# Side-chain replacements in an antibody against CutA

The starting design is an antibody Fv modeled against the divalent-cation tolerance protein CutA from an unclassified Candidatus Hadarchaeia. Its CDR-H3 lies across the target's strands and loops, CDR-H1 and CDR-H2 reach a neighboring helix, and VL meets a charged patch. All structures and binding effects here are computed estimates, untested by experiment.

Target sequence: MFSIVLTTVKDRREANRISRALVSEKLAACVSIIPNVSSVYRWQGRVEKSREMILVIKTATKKMERLTSRIRELHSYQVPEIISLKVQGGLPQYLKWLKESLD

Starting design: VH: QVHLVQSGSELKKPGASVKVSCKASGYTFTNSKMKWVRQAPGQGLEWMGWIFPGTGFTAYAQGFTGRFVFSLDTSVDTAFLEISSLKTEDTGIYYCATTDLRLLNTPHASTFSMTVWGRGTLVTVSS VL: QSVLTQPPSASGTPGQSVNISCSGSSSIDEESYVYWYQQLPGTAPKLLIYRNDERPSGVPDRFSGSKSDTSASLAISGLRSEDEADYYCATDADDGLNLLFGGGTKLTVL

The predicted pose of the binder on its target:
């Protein structure tokens, strides 16, 4: 089945580099880049804020282990956000394309 | 605490090889990238690249893709830098460095936020 | 390859402020992160500033960083004799996987 993986990156250069690598290596069928994200979180007793971009990565669930490892290799953050959501359903023609894009 | 202990200084002739070690402690070795930085005598810092102990993936800076090899022994939490076919221009101090997020204001800090450094290994290459 | 340019030297007297510049029109833009490293004589480098203007634990607030269009600056206020060191700026290299150091600035405290 299919998964959506979310990761946040520090800038446009990183977003493009990771997206191109994942798609060209067939670890993702598609990566959507959402710019201008403000992340608000608690860290070491303080509320902190970071400006980031979100990568929305569409992939097959069977690719998840290799995808996660590859993101860790390419990602500049020490501990990157890498979280996944199961795709419950979708347009059959799109899902077929998604599968074929990953072999 | 996070510590990086590097091997002692080396005196080599041109054409020889050297292997510098960097033993890590105080963190899970496979969770943090290990960076290598060179400094020739009287010169500035020069970025060499890094290795990720989690997968063994390496990234070499331009100019370090030939005679320079990063490697690991994860059973003893140690990273290595090997330099083959040594030249006199390889003379310098070789540092390893890593990141301890506990010293930083955000978990979103880049691996280039190198909060922990080894003391450096002097490699002298002379005829 | 991109270059980060720093003045080779800077000086100040104790108690004064000093700024060390780092320029790189092709290496620094509005999205770049700039780092600053201090190297005291005979020692390993120490991270002073990351993410343009943030200080790790243990770095006093008299060290501050700033970044604009194609340049960055390290400011040191309340200058002390122990601040005499080499200072390096750094940013992501063009490949996005590696780091690029500036040439370094030797700070003398007179």
């Amino acid at each position: 089945m299919f998964s959506i993986v979310l990761t946040t990156v520090k800038d446009r250069r990183e977003a493009n580099r990771i997206s191109r690598a994942l798609v060209s290596e067939k670890l993702a069928a598609c990566v959507s880049i959402i710019p201008n994200v403000s992340s608000v979180y608690r860290w070491q007793g303080r509320v902190e804020k970071s400006r980031e971009m979100i990568l929305v990565i569409k992939t097959a669930t069977k690719k998840m282990e290799r995808l996660t490892s590859r993101i860790r290799e390419l990602h500049s953050y020490q501990v990157p956000e890498i979280i996944s959501l199961k795709v419950q359903g979708g347009l059959p023609q799109y899902l077929k394309w998604l599968k074929e894009s990953l072999d | 605490q996070v510590h990086l202990v590097q091997s002692g200084s080396e005196l080599k002739k041109p054409g020889a090889s050297v292997k510098v070690s960097c033993k890590a402690s105080g963190y899970t070795f496979t969770n943090s990238k290990m960076k290598w930085v060179r400094q020739a005598p009287g010169q500035g810092l020069e970025w060499m690249g890094w290795i990720f102990p989690g997968t063994g993936f390496t990234a070499y800076a331009q100019g370090f893709t030939g005679r320079f090899v990063f490697s690991l022994d994860t059973s003893v939490d140690t990273a290595f830098l090997e330099i083959s076919s040594l030249k006199t221009e390889d003379t310098g101090i070789y540092y390893c460095a890593t990141t301890d997020l506990r010293l930083l204001n955000t978990p979103h800090a880049s691996t280039f936020s190198m909060t922990v450094w080894g003391r450096g290994t002097l490699v002298t290459v002379s005829s | 390859q991109s270059v980060l340019t720093q003045p080779p030297s800077a000086s100040g007297t104790p108690g004064q402020s000093v700024n060390i510049s780092c320029s790189g029109s092709s290496s620094i833009d509005e999205e770049s992160y700039v780092y600053w490293y201090q190297q005291l004589p005979g020692t390993a480098p120490k991270l002073l500033i990351y993410r343009n203007d943030e200080r790790p634990s243990g770095v006093p607030d008299r060290f501050s960083g700033s970044k604009s269009d194609t340049s960055a600056s390290l400011a040191i206020s309340g200058l002390r004799s122990e601040d005499e060191a080499d200072y390096y700026c750094a940013t992501d290299a063009d490949d996005g996987l590696n780091l690029l150091f500036g040439g370094g600035t030797k700070l003398t405290v007179l």

Numbering runs sequentially along each chain and follows no antibody scheme. Binder residues are marked VH or VL; unmarked residues belong to the target. Each mutant is built on the running best and compared with it.

1. Does VH K33W rate as positive, negative or null for predicted affinity? Negative, most likely. The CDR-H1 lysine hydrogen-bonds to the backbone of R72, E73 and H75, where a helix ends, while tryptophan keeps only the packing against E73. Exposed carbonyls at a helix end suit an ammonium group, so losing that match probably outweighs the hydrogen bonds gained in VL. The starting design stays.

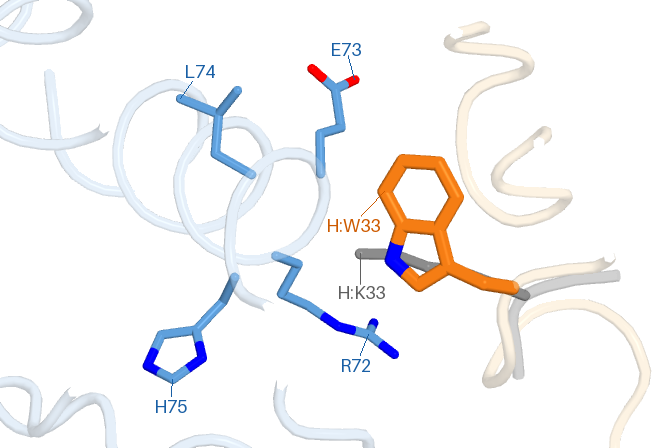
VH K33W beside target R72, E73 and H75, with the old side chain gray, the new one orange and target residues blue. Each close-up shows one of several predicted models, with close polar atoms joined by dashes; the text goes by what most predictions agree on, which may be fewer bonds.

2. Is VH S110L + VL D95N deleterious to modeled binding? Yes, deleterious. In CDR-H3, a serine that grazes S76 and Y77 becomes a leucine pressed against both and K10. The CDR-L3 asparagine meets R13 and bonds through its backbone to R17, while VL G96 loses its own bond to R17. Added bulk may shift the loops, but this pair alone cannot assign blame. Neither replacement is kept.

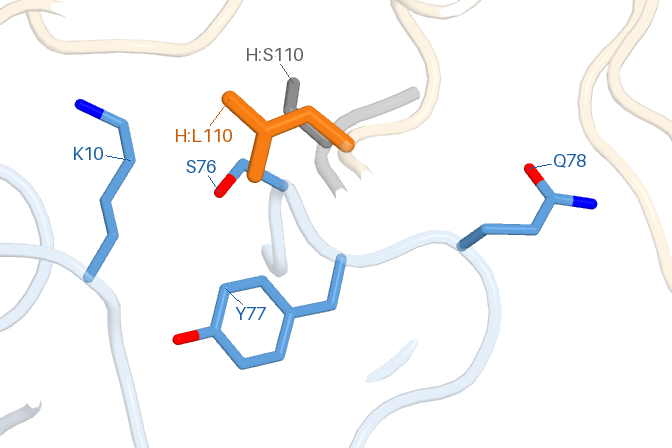
VH S110L with target K10, S76, Y77 and Q78.

3. Does VH L101F disrupt association with the target? No, predicted association is about the same. The CDR-H3 leucine rests against W43, Q78 and V79, whereas phenylalanine retains only Q78. Nearby, VH T111 gains packing with Q78 and VH S32 loses its hydrogen bond to it. The changes may roughly cancel, and leucine stays.

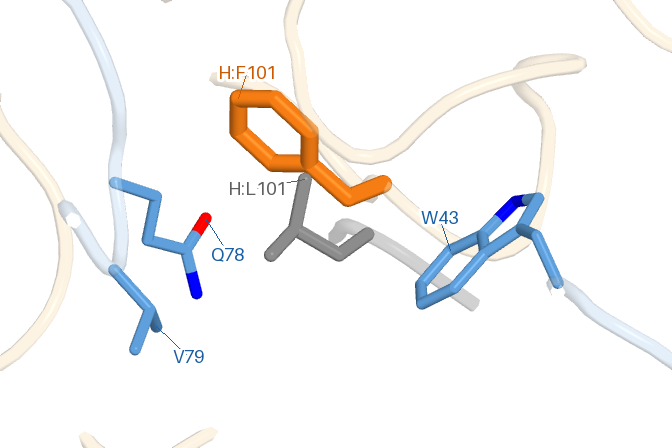
VH L101F with target W43, Q78 and V79.

4. Does VH F52D + VH T106L make this a weaker binder? Yes, far weaker by prediction. The CDR-H2 phenylalanine lies against R72 and E73, and the CDR-H3 threonine hydrogen-bonds to Y41. The mutant cannot be placed reliably, so its contacts are unknown. A carboxylate near E73 could be repelled, or leucine could crowd Y41. Both replacements are dropped.

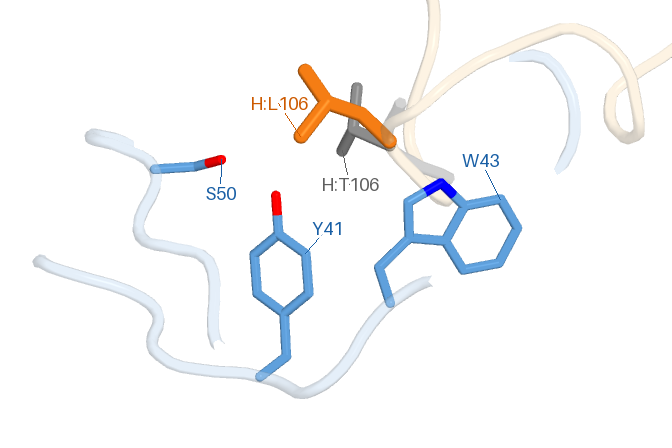
VH T106L with target Y41, W43 and S50.

5. For binding, is VL E31D + VL R51H an upgrade or a downgrade? A predicted upgrade. The shorter CDR-L1 acid trades its contacts with R12 for a salt bridge to R13, though it sits near the like charge of D11. In CDR-L2, histidine gives up arginine's hydrogen bond to S50 and finds no stable partner. VH T55 also gains contact with S69. The Fv may settle more comfortably, but neither replacement can be credited alone. Both enter the running best.

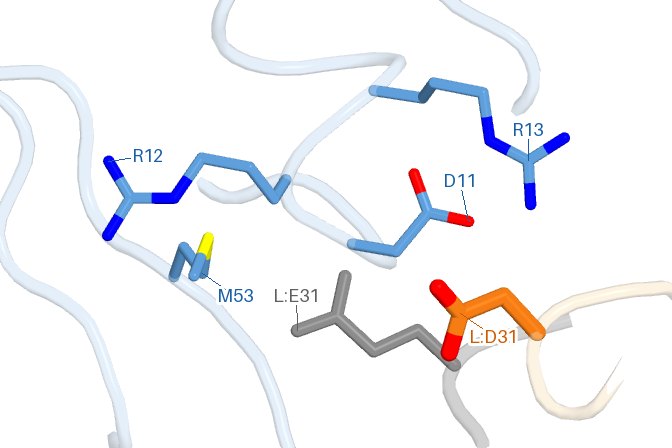
VL E31D with target D11, R12 and R13.

6. Is VH L104I positive, negative or null for computed affinity? Most likely negative. Either CDR-H3 residue bonds through its backbone to W43, and the mutant adds a backbone bond from VH L101 to Q44. These contacts do not explain the loss. Leucine stays.

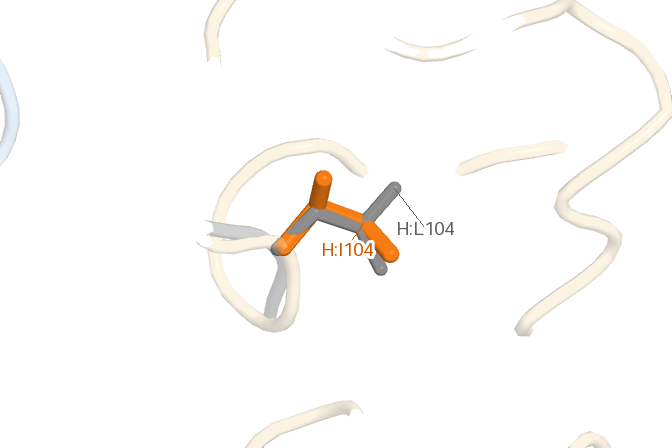
VH L104I, with no target residue close enough to be drawn.

7. Is VH F57H deleterious to binding? Yes, it is predicted to be. Both rings lie against E73 from CDR-H2, so the contacts give no clear cause. The smaller, more polar histidine may cover the helix surface less well. Phenylalanine is retained.

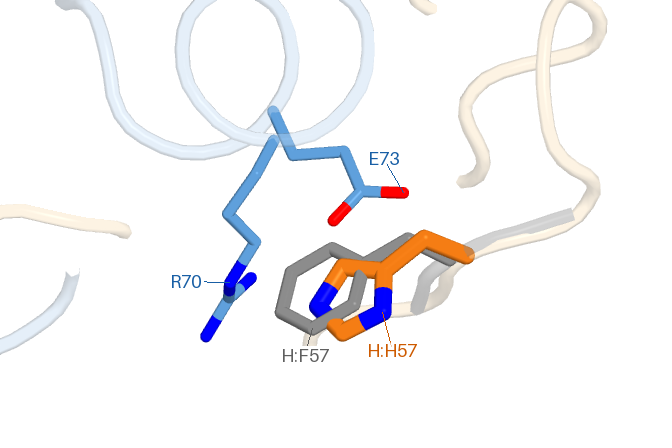
VH F57H with target R70 and E73.

8. Does VL D95N disrupt association? No, modeled association is essentially unaffected. Aspartate only brushes R17, while asparagine packs against it and adds a backbone hydrogen bond, perhaps offsetting the lost charge attraction. This points to VH S110L as the liability in mutant 2, although the background has since changed. Aspartate stays.

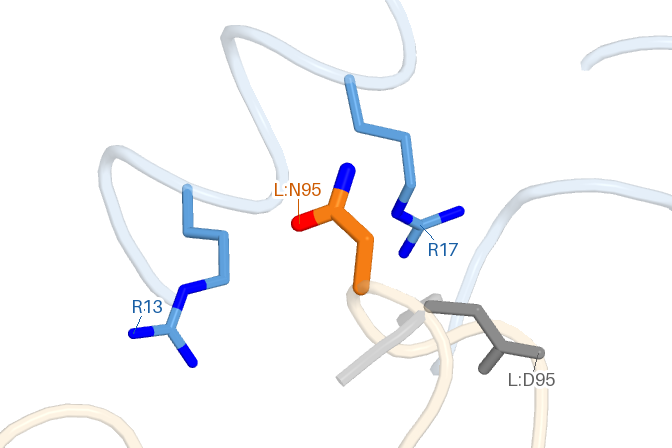
VL D95N with target R13 and R17.

9. Does VH T106S weaken the binder? No, expected binding is about unchanged. Threonine's hydrogen bond to Y41 disappears, and serine only skims Y41 and W43. That bond seems to contribute little, perhaps because water can replace it. The running best keeps threonine.

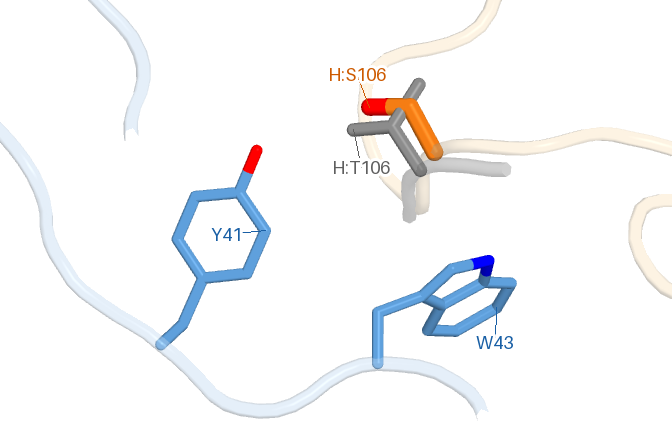
VH T106S with target Y41 and W43.

10. Is VL D95E an upgrade or a downgrade for binding? A downgrade in the model. Glutamate turns a glancing contact with R17 into a backbone hydrogen bond, but forms no salt bridge. Asparagine makes that bond without penalty, so the longer, more flexible side chain may be the cost. It is not kept.

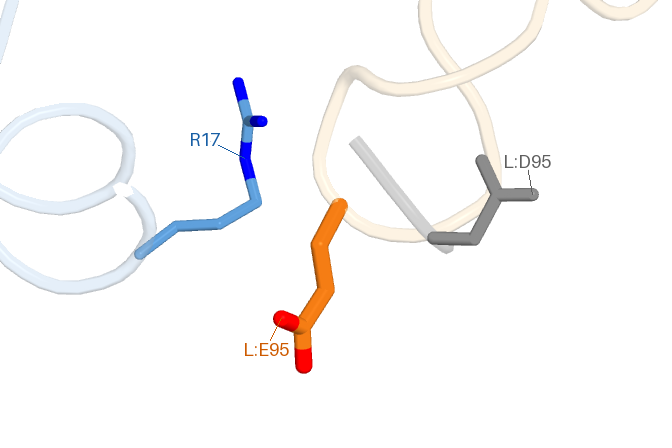
VL D95E with target R17.

11. Does VH S110T rate as positive, negative or null for predicted affinity? Positive, most likely. Serine sits loosely by S76, Y77 and Q78, whereas threonine settles against S76. Its extra methyl group plausibly fills a small gap that accommodates leucine poorly, and the hydroxyl is preserved. VH S110T joins the running best.

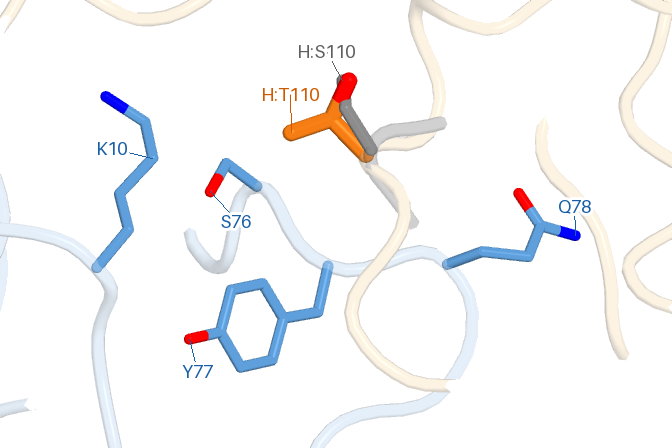
VH S110T with target K10, S76, Y77 and Q78.

12. Is VH F57K + VH A109N deleterious to modeled binding? Yes, severely. Lysine lies against E73 as phenylalanine does, without forming a salt bridge. In CDR-H3, asparagine contacts K10, S76 and Y77 but loses alanine's backbone-to-backbone bond with Q78. VH K33 also loses its bond to R72, and packing on Q78 and V79 thins. The loop appears to shift, though either replacement could contribute. Both are discarded.

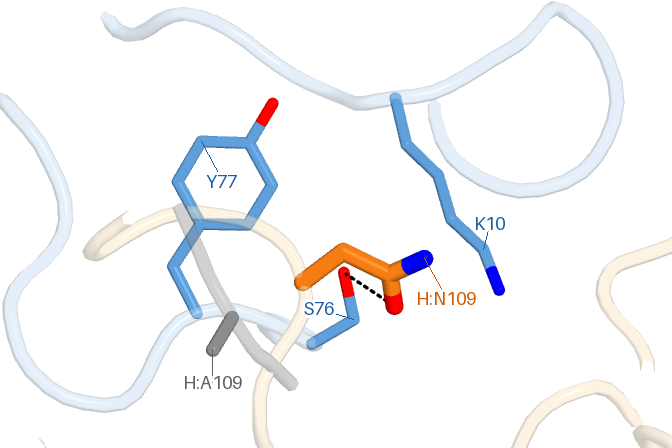
VH A109N with target K10, S76 and Y77.

13. Does VH L101P disrupt association? Yes, computed association suffers. Leucine's packing with W43, Q78 and V79 gives way to faint contact with W43, Q44 and Q78. Since the tolerated phenylalanine holds only Q78, the likelier costs are losing that contact or constraining the backbone with proline. Leucine stays.

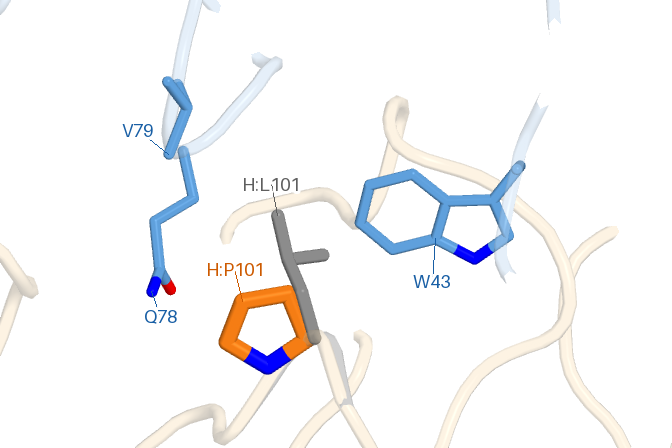
VH L101P with target W43, Q78 and V79.

14. Does VH T111E + VL D95Q make a weaker binder? Yes, weaker by prediction. The CDR-H3 glutamate keeps the backbone bond to S76 and adds packing with Q78, while glutamine gains a backbone bond to R17. However, VH K33 loses its R72 bond and E73 packing, and VH T55 leaves S69. A looser hold on the helix may be responsible, with neither replacement isolated. The running best stands.

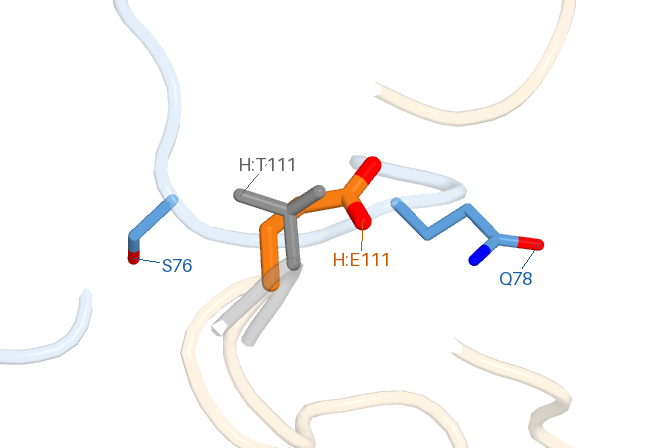
VH T111E with target S76 and Q78.

15. For binding, is VH P107R an upgrade or a downgrade? An expected upgrade. In CDR-H3, arginine preserves proline's packing against Y41 and W43 and adds a hydrogen bond to the V79 backbone, while VH H108 gains contact with E52. Arginine probably suits this site because it can lie along aromatic rings and still reach a carbonyl. It is carried forward.

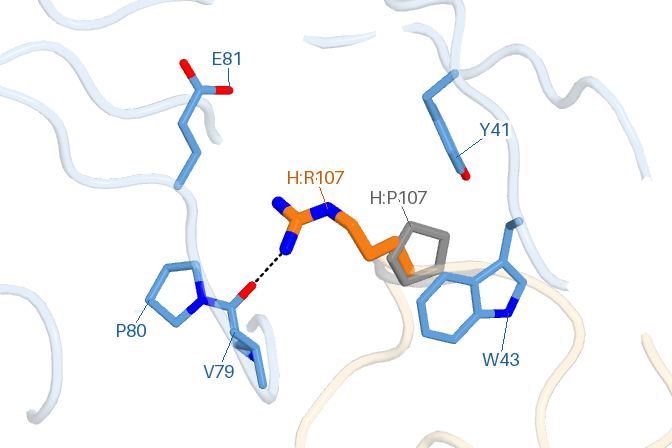
VH P107R with target Y41, W43, V79, P80 and E81.

16. Is VH A109Q positive, negative or null for modeled affinity? Negative, most likely. Glutamine keeps alanine's backbone bond to Q78 but adds no contact of its own. Although VH H108 gains a bond to E52, VH T99 loses one to Q78, and packing on S69 and E73 diminishes. Together with mutant 12, this suggests little room for a larger side chain. Alanine stays.

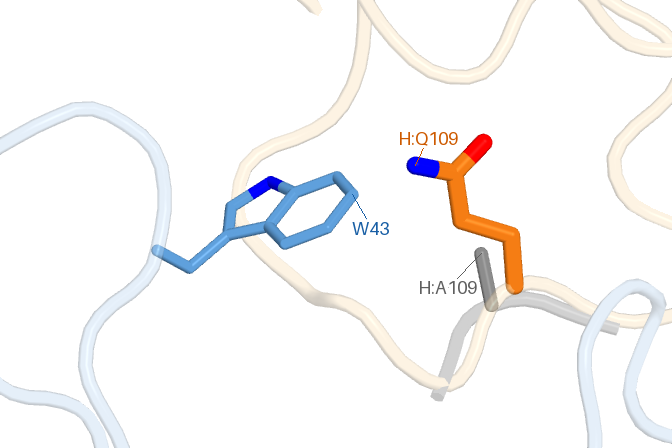
VH A109Q with target W43.

The overall best is VH P107R + VH S110T + VL E31D + VL R51H. It has a confidently modeled interface and is predicted to bind far better than the start.

Final design: VH: QVHLVQSGSELKKPGASVKVSCKASGYTFTNSKMKWVRQAPGQGLEWMGWIFPGTGFTAYAQGFTGRFVFSLDTSVDTAFLEISSLKTEDTGIYYCATTDLRLLNTRHATTFSMTVWGRGTLVTVSS VL: QSVLTQPPSASGTPGQSVNISCSGSSSIDEDSYVYWYQQLPGTAPKLLIYHNDERPSGVPDRFSGSKSDTSASLAISGLRSEDEADYYCATDADDGLNLLFGGGTKLTVL

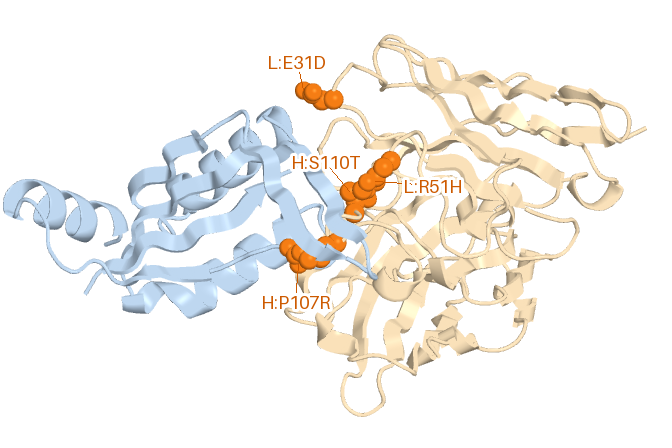
The whole final complex, with the target pale blue, the binder pale orange and side chains that differ from the start as orange spheres.

Against this target, the predictions favor a CDR-H3 whose backbone pairs with S76 and Q78 while its side chains cover Y41 and W43. They prefer arginine at VH 107, a small alanine at VH 109, threonine at VH 110 and leucine at VH 104. VH 101 accepts leucine or phenylalanine, and VH 106 threonine or serine. Along the helix, they favor lysine at VH 33 and phenylalanine at VH 57, and less certainly at VH 52. In VL, aspartate 31 with histidine 51 is favored as a pair, and VL 95 does best with a short aspartate or asparagine. They argue against proline at VH 101, bulk at VH 109 or VH 110, and new contacts that come at the expense of the hold on Q78 or the helix end.